Editing a minibinder against MraZ

The target is the bacterial transcriptional regulator MraZ, or possibly one domain of it. Its binding site combines strands and helices, with hydrophobic patches bordered by charged side chains. The binder has 63 residues and three helices. All structures and binding outcomes here are computed, not measured.

Target sequence: MLIGQYETSISVKRRVAVPSKFRKILGKKLIIARFYEGCLVMVGASGWDKLVTRLGSKSQTVTASVRDTDRFILGSAFEAEPDNQGRIIIPSVLTDYASIKDKVIFIGLMDRVEIWDRDTWQTREKEIGEYAGYLLERIAKDHRS

Starting binder, the first working design: MTRKEAVKVILNFALGREVSAESFEEALEILGIDYDGTTVFRLLKIGLRELKEVEKEEREANQ

1. The binder bearing F13M+F41Y is predicted to engage the target more tightly than the starting design. In binder helix 1, flexible Met13 keeps the contact with target Leu109 and adds Met1 and Ile3. In helix 3, Tyr41 stays against target Trp116, Arg124 and Ile128, trading Trp121 for Glu37, which loses its salt bridges to the binder. Either edit could be responsible, and both carry forward.

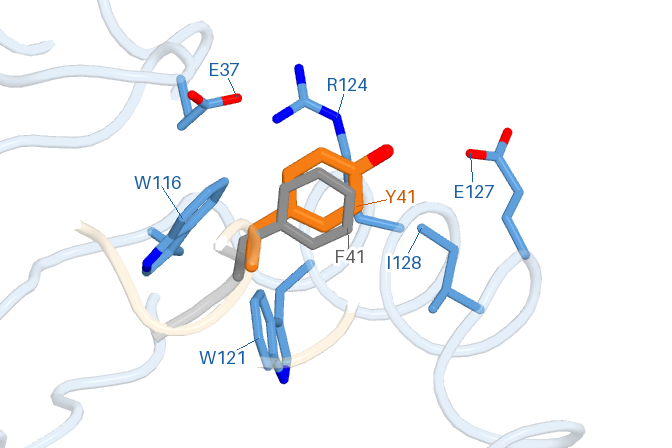
F41Y, with the old side chain gray, the new one orange, and target residues including Glu37, Trp116 and Arg124 blue. Each close-up shows one of several predicted models, with close polar atoms joined by dashes; the text follows the consensus of the predictions, so the two can differ.

2. Predicted binding with Y35D+G37I worsens. The binder's loop residue Tyr35 lies along target Leu109 to Arg112, making hydrogen bonds there, whereas the short Asp35 only grazes target Lys58. Binder Ile37 gains packing around target Phe35, Tyr36 and Leu51, apparently too little to compensate. Neither edit is kept.

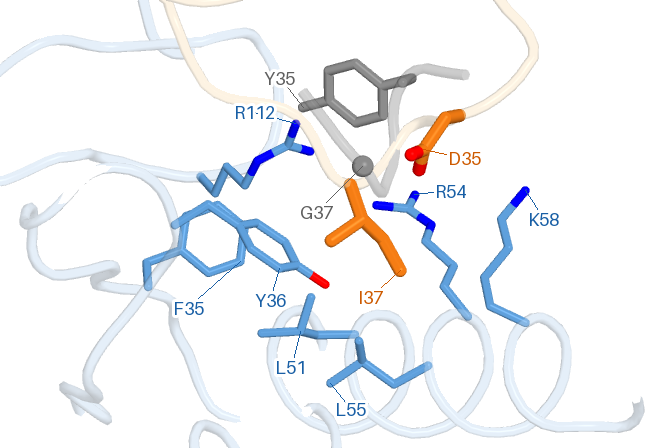
Y35D+G37I beside target Phe35, Tyr36, Lys58 and Arg112.

3. Once L11V is made, the binder is expected to grip about as tightly as the working design. The smaller side chain in helix 1 keeps target Leu136 but loses Ala132, which binder Leu51 picks up, perhaps offsetting the loss. Leucine stays.

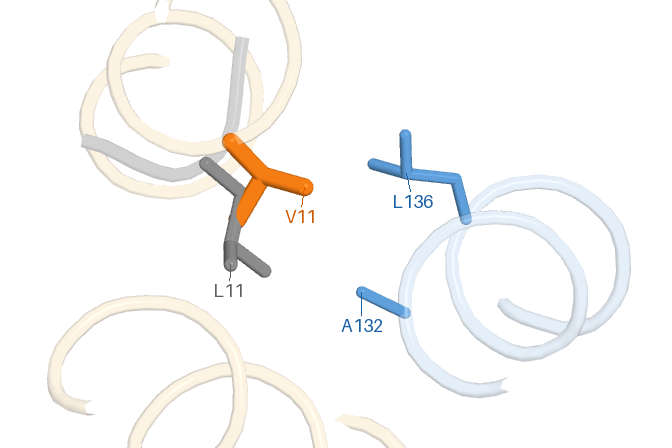
L11V with target Ala132 and Leu136.

4. L44Y is modelled as a probably neutral change. In binder helix 3, Leu44 rests on target Trp121 and Gly129, while tyrosine meets Ile128 instead. This looks like an even exchange of hydrophobic contacts, and the edit is dropped.

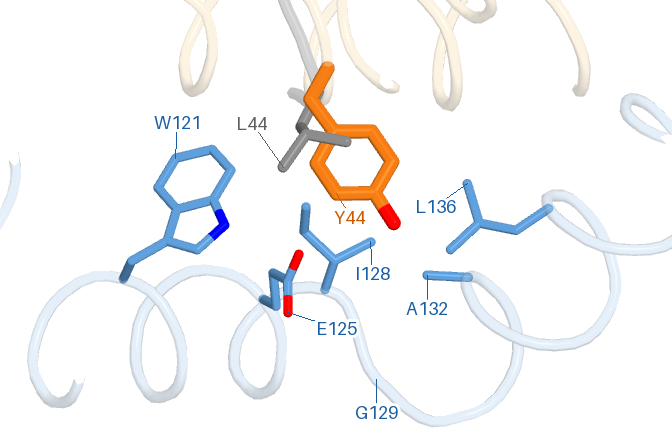
L44Y among target Trp121, Ile128 and Gly129.

5. F24I+V40A is a predicted regression from the working design. In binder helix 2, Ile24 trades target Leu109 for Met1. In helix 3, Ala40 keeps its backbone hydrogen bond to target Glu114 but no longer packs against that residue. Smaller side chains may cover the strands less well, though their effects cannot be separated. Both are discarded.

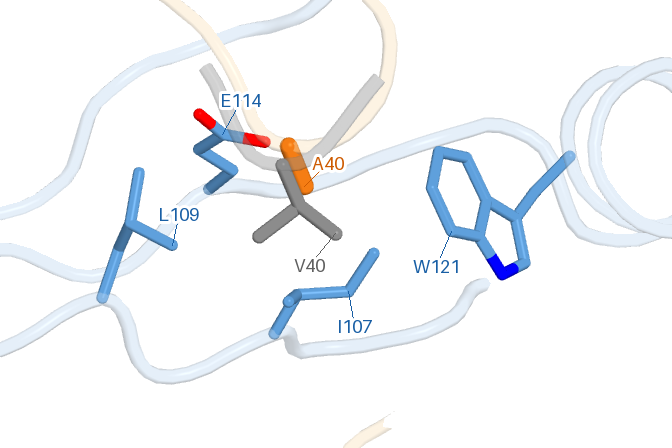
V40A with target Ile107, Leu109, Glu114 and Trp121.

6. The binder bearing A21G+D36E is predicted to engage the target about as tightly as the working design. Gly21 in binder helix 2 gives up target Met1, and the longer loop residue Glu36 touches target Arg54 without the former salt bridge. These losses seem tolerable, but neither edit is adopted.

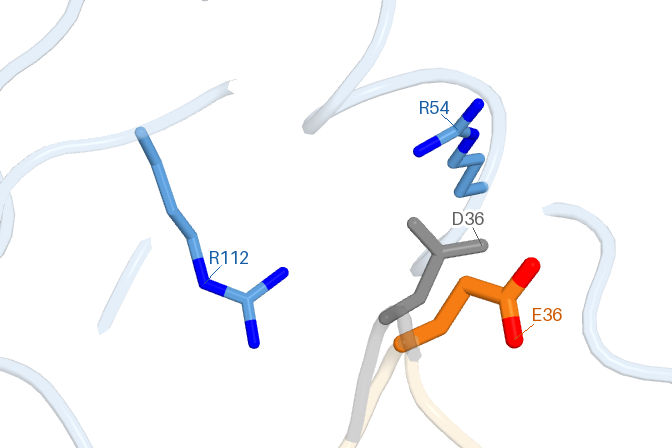
D36E near target Arg54 and Arg112.

7. Computed binding with L44R improves. Binder Arg44 still lies against target Trp121 and adds a salt bridge to Glu125. Arginine offers a greasy stem with a positive tip, and that charge plausibly supplies what both leucine and tyrosine lack. The edit joins the working design.

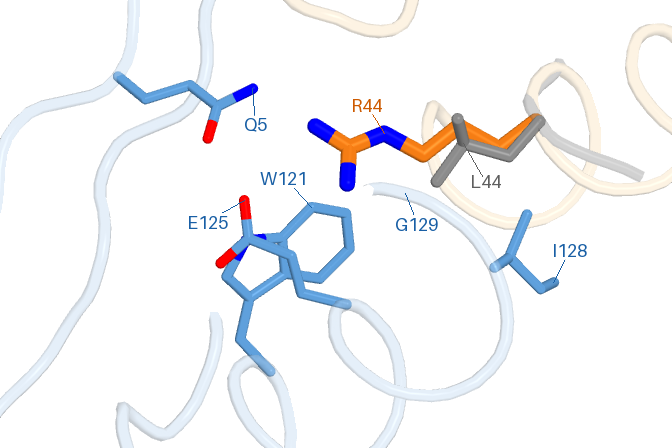
L44R with target Trp121, Glu125 and Ile128.

8. Once N12S is made, the expected grip is about that of the working design. Asn12 in binder helix 1 only brushes target Leu136, and serine finds no lasting partner, suggesting a peripheral position. Asparagine stays.

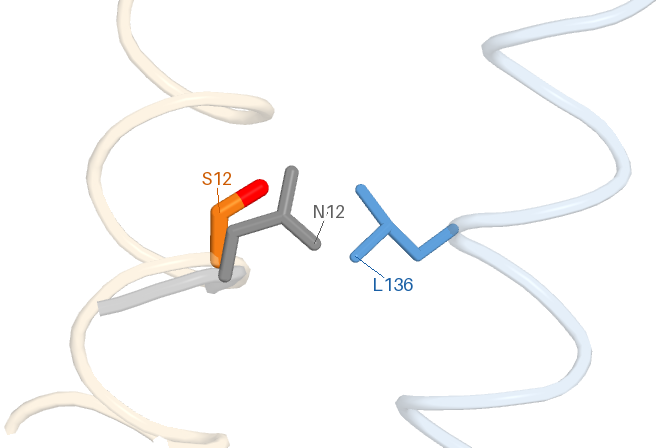
N12S near target Leu136.

9. E55Y is modelled as a far worse binder. In binder helix 3, Glu55 forms a salt bridge with target Arg138, which neutral tyrosine cannot reproduce. The variant cannot be placed reliably on the target, so blaming the lost charge pair is an inference. The edit is rejected.

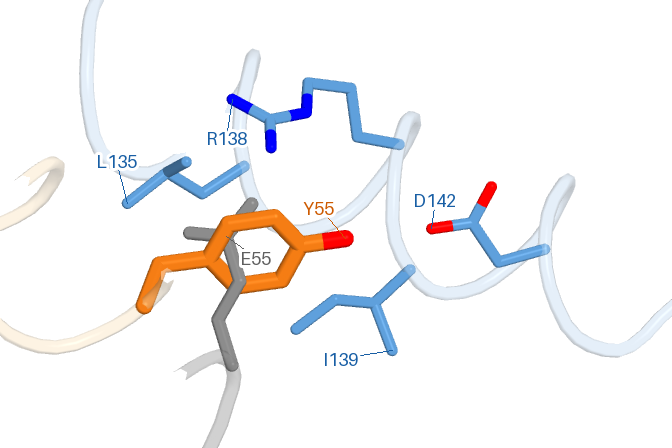
E55Y, laid onto the earlier design's pose, beside target Leu135, Arg138, Ile139 and Asp142.

10. G16A+G37Q is a predicted improvement on the working design. Two binder loop glycines that scarcely reach the target acquire side chains: Ala16 settles against target Gly4, and Gln37 against target Tyr36. Added packing or stiffer loops may help, at either position. Both edits carry forward.

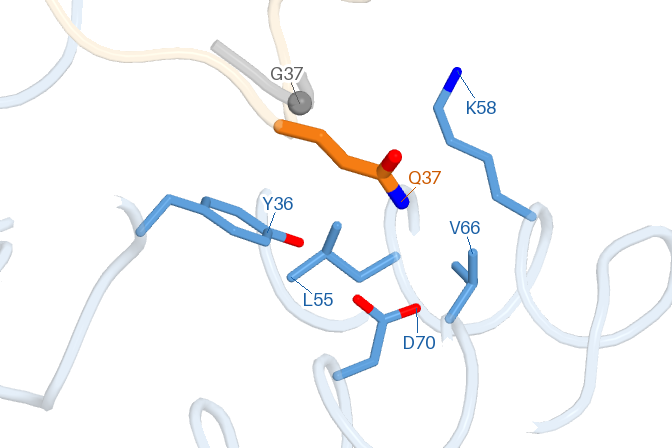
G37Q with target Tyr36, Leu55 and Lys58.

11. The binder bearing A16L+D36N is predicted to bind about as tightly as the working design. Binder Leu16 extends from target Gly4 to Gln5 and Ile107, while uncharged Asn36 forfeits salt bridges to target Arg54 and Lys58. The packing gain and charge loss may cancel. The pair is set aside.

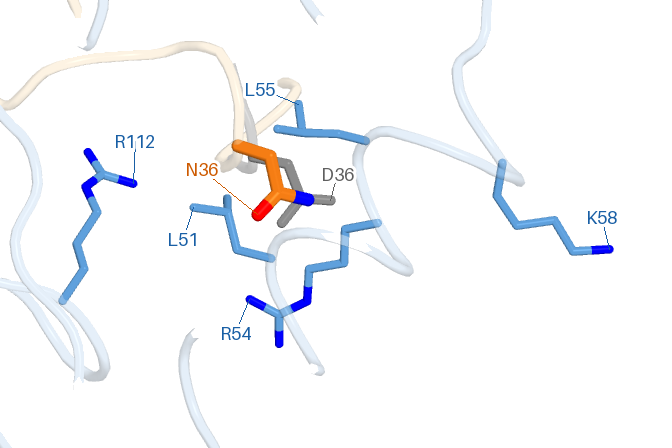
D36N beside target Arg54 and Lys58.

12. Predicted binding with N12S, now on the updated working design, holds. Asparagine and serine both merely skim target Leu136, so the swap probably matters little to the interface. It is not kept.

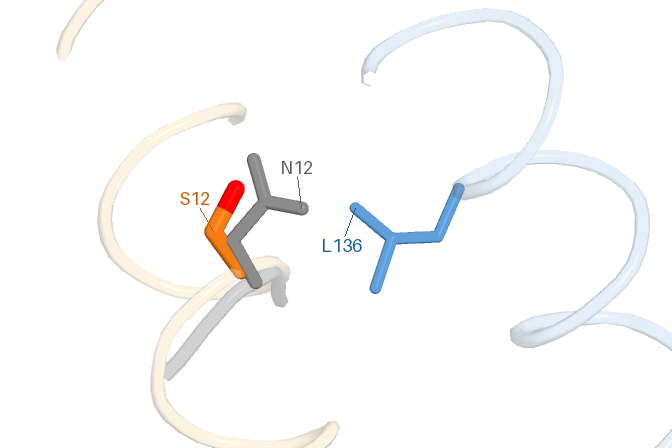
N12S alongside target Leu136.

13. Once R17H+F24Y is made, the binder is expected to grip more loosely than the working design. Binder loop residue His17 gains target Ala140, but Tyr24 loses target Leu109 and retains only Met110. A hydroxyl may suit this hydrophobic patch poorly, although removing the arginine could also matter. Both edits are dropped.

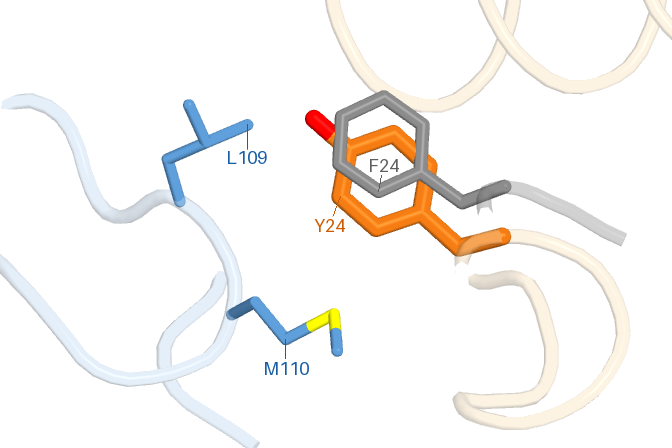
F24Y with target Leu109 and Met110.

14. L15F+A16L is modelled as a better binder. In binder helix 1, Leu15 rests on target Leu136, whereas the broader Phe15 also covers Ile128 and Ala132. Binder Leu16 again spans target Gly4, Gln5 and Ile107. Together they appear to outweigh the hydrogen bonds lost between binder Tyr35 and target Asp111. Both are kept.

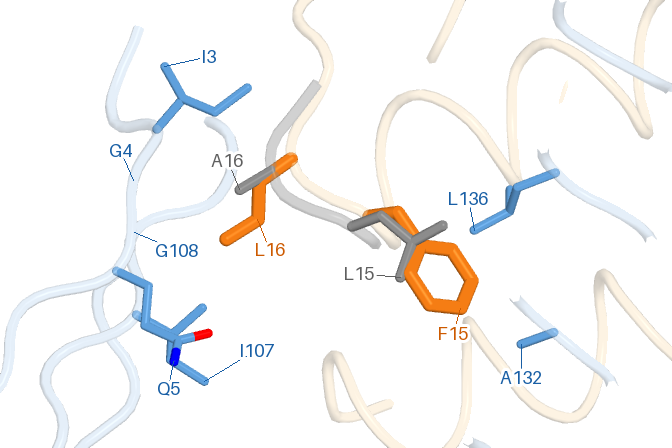
L15F+A16L among target Gly4, Gln5, Ile107, Ala132 and Leu136.

15. V40R+Y41D is a large predicted regression from the working design. Binder Val40 sits on target Ile107, Leu109 and Glu114, while Tyr41 lies against target Trp116, Trp121, Arg124 and Ile128 and hydrogen-bonds to Glu127. No dependable complex emerges for the variant, but burying charges on this largely hydrophobic surface is a likely cost. Neither edit is retained.

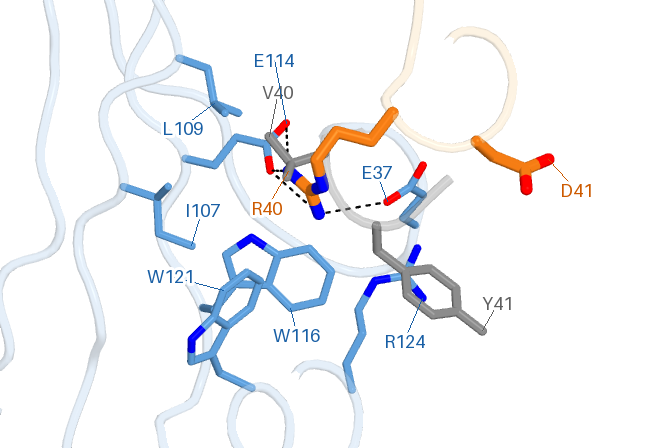
V40R+Y41D with target Ile107, Leu109, Trp116 and Trp121.

16. The binder bearing L16G+R44L is predicted to engage the target far less tightly than the working design. Binder Gly16 loses target Gln5 and Ile107, and Leu44 keeps its packing but loses the salt bridge to target Glu125. Design 7 supports a role for that bridge, while the glycine's share is uncertain. Both reversions are rejected.

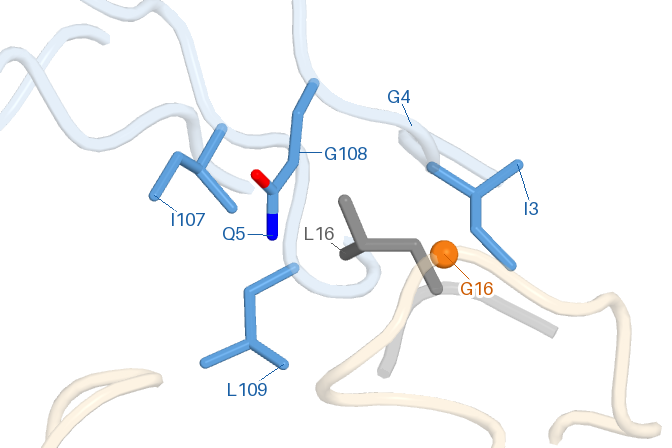
L16G near target Ile3, Gly4, Gln5 and Ile107.

The best overall is design 14, which carries F13M+L15F+G16L+G37Q+F41Y+L44R and is predicted to bind far better than the start.

Final binder: MTRKEAVKVILNMAFLREVSAESFEEALEILGIDYDQTTVYRLRKIGLRELKEVEKEEREANQ

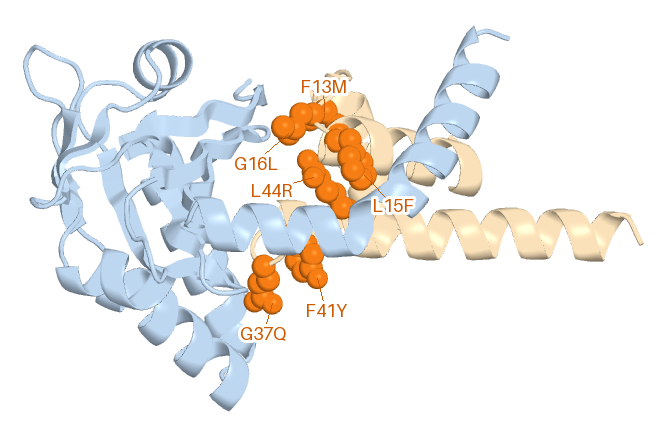
The final complex, with the target pale blue, the binder pale orange, and side chains that differ from the start as orange spheres.

The predictions favor broad hydrophobic coverage. Binder Met13, Leu16, Phe24 and Val40 cover the target's N-terminal segment and the patch around Ile107, Leu109 and Met110. Aromatic binder residues Phe15 and Tyr41 meet the target's helical surface around Ile128. In the binder's second loop, Tyr35 combines packing with hydrogen bonds, and Gln37 reaches target Tyr36. These preferences come from paired edits, so individual contributions remain uncertain.

Around that core, the predictions favor complementary charges: binder Arg44 against target Glu125, binder Glu55 against target Arg138 and, less certainly, binder Asp36 against target Arg54. Binder positions 11 and 12 tolerate the conservative swaps tried. The changes to avoid, on this computed evidence, are removing the charge at 44 or 55, introducing charges at 40 and 41, and the combinations that strip packing from 16, 24, 35 or 40.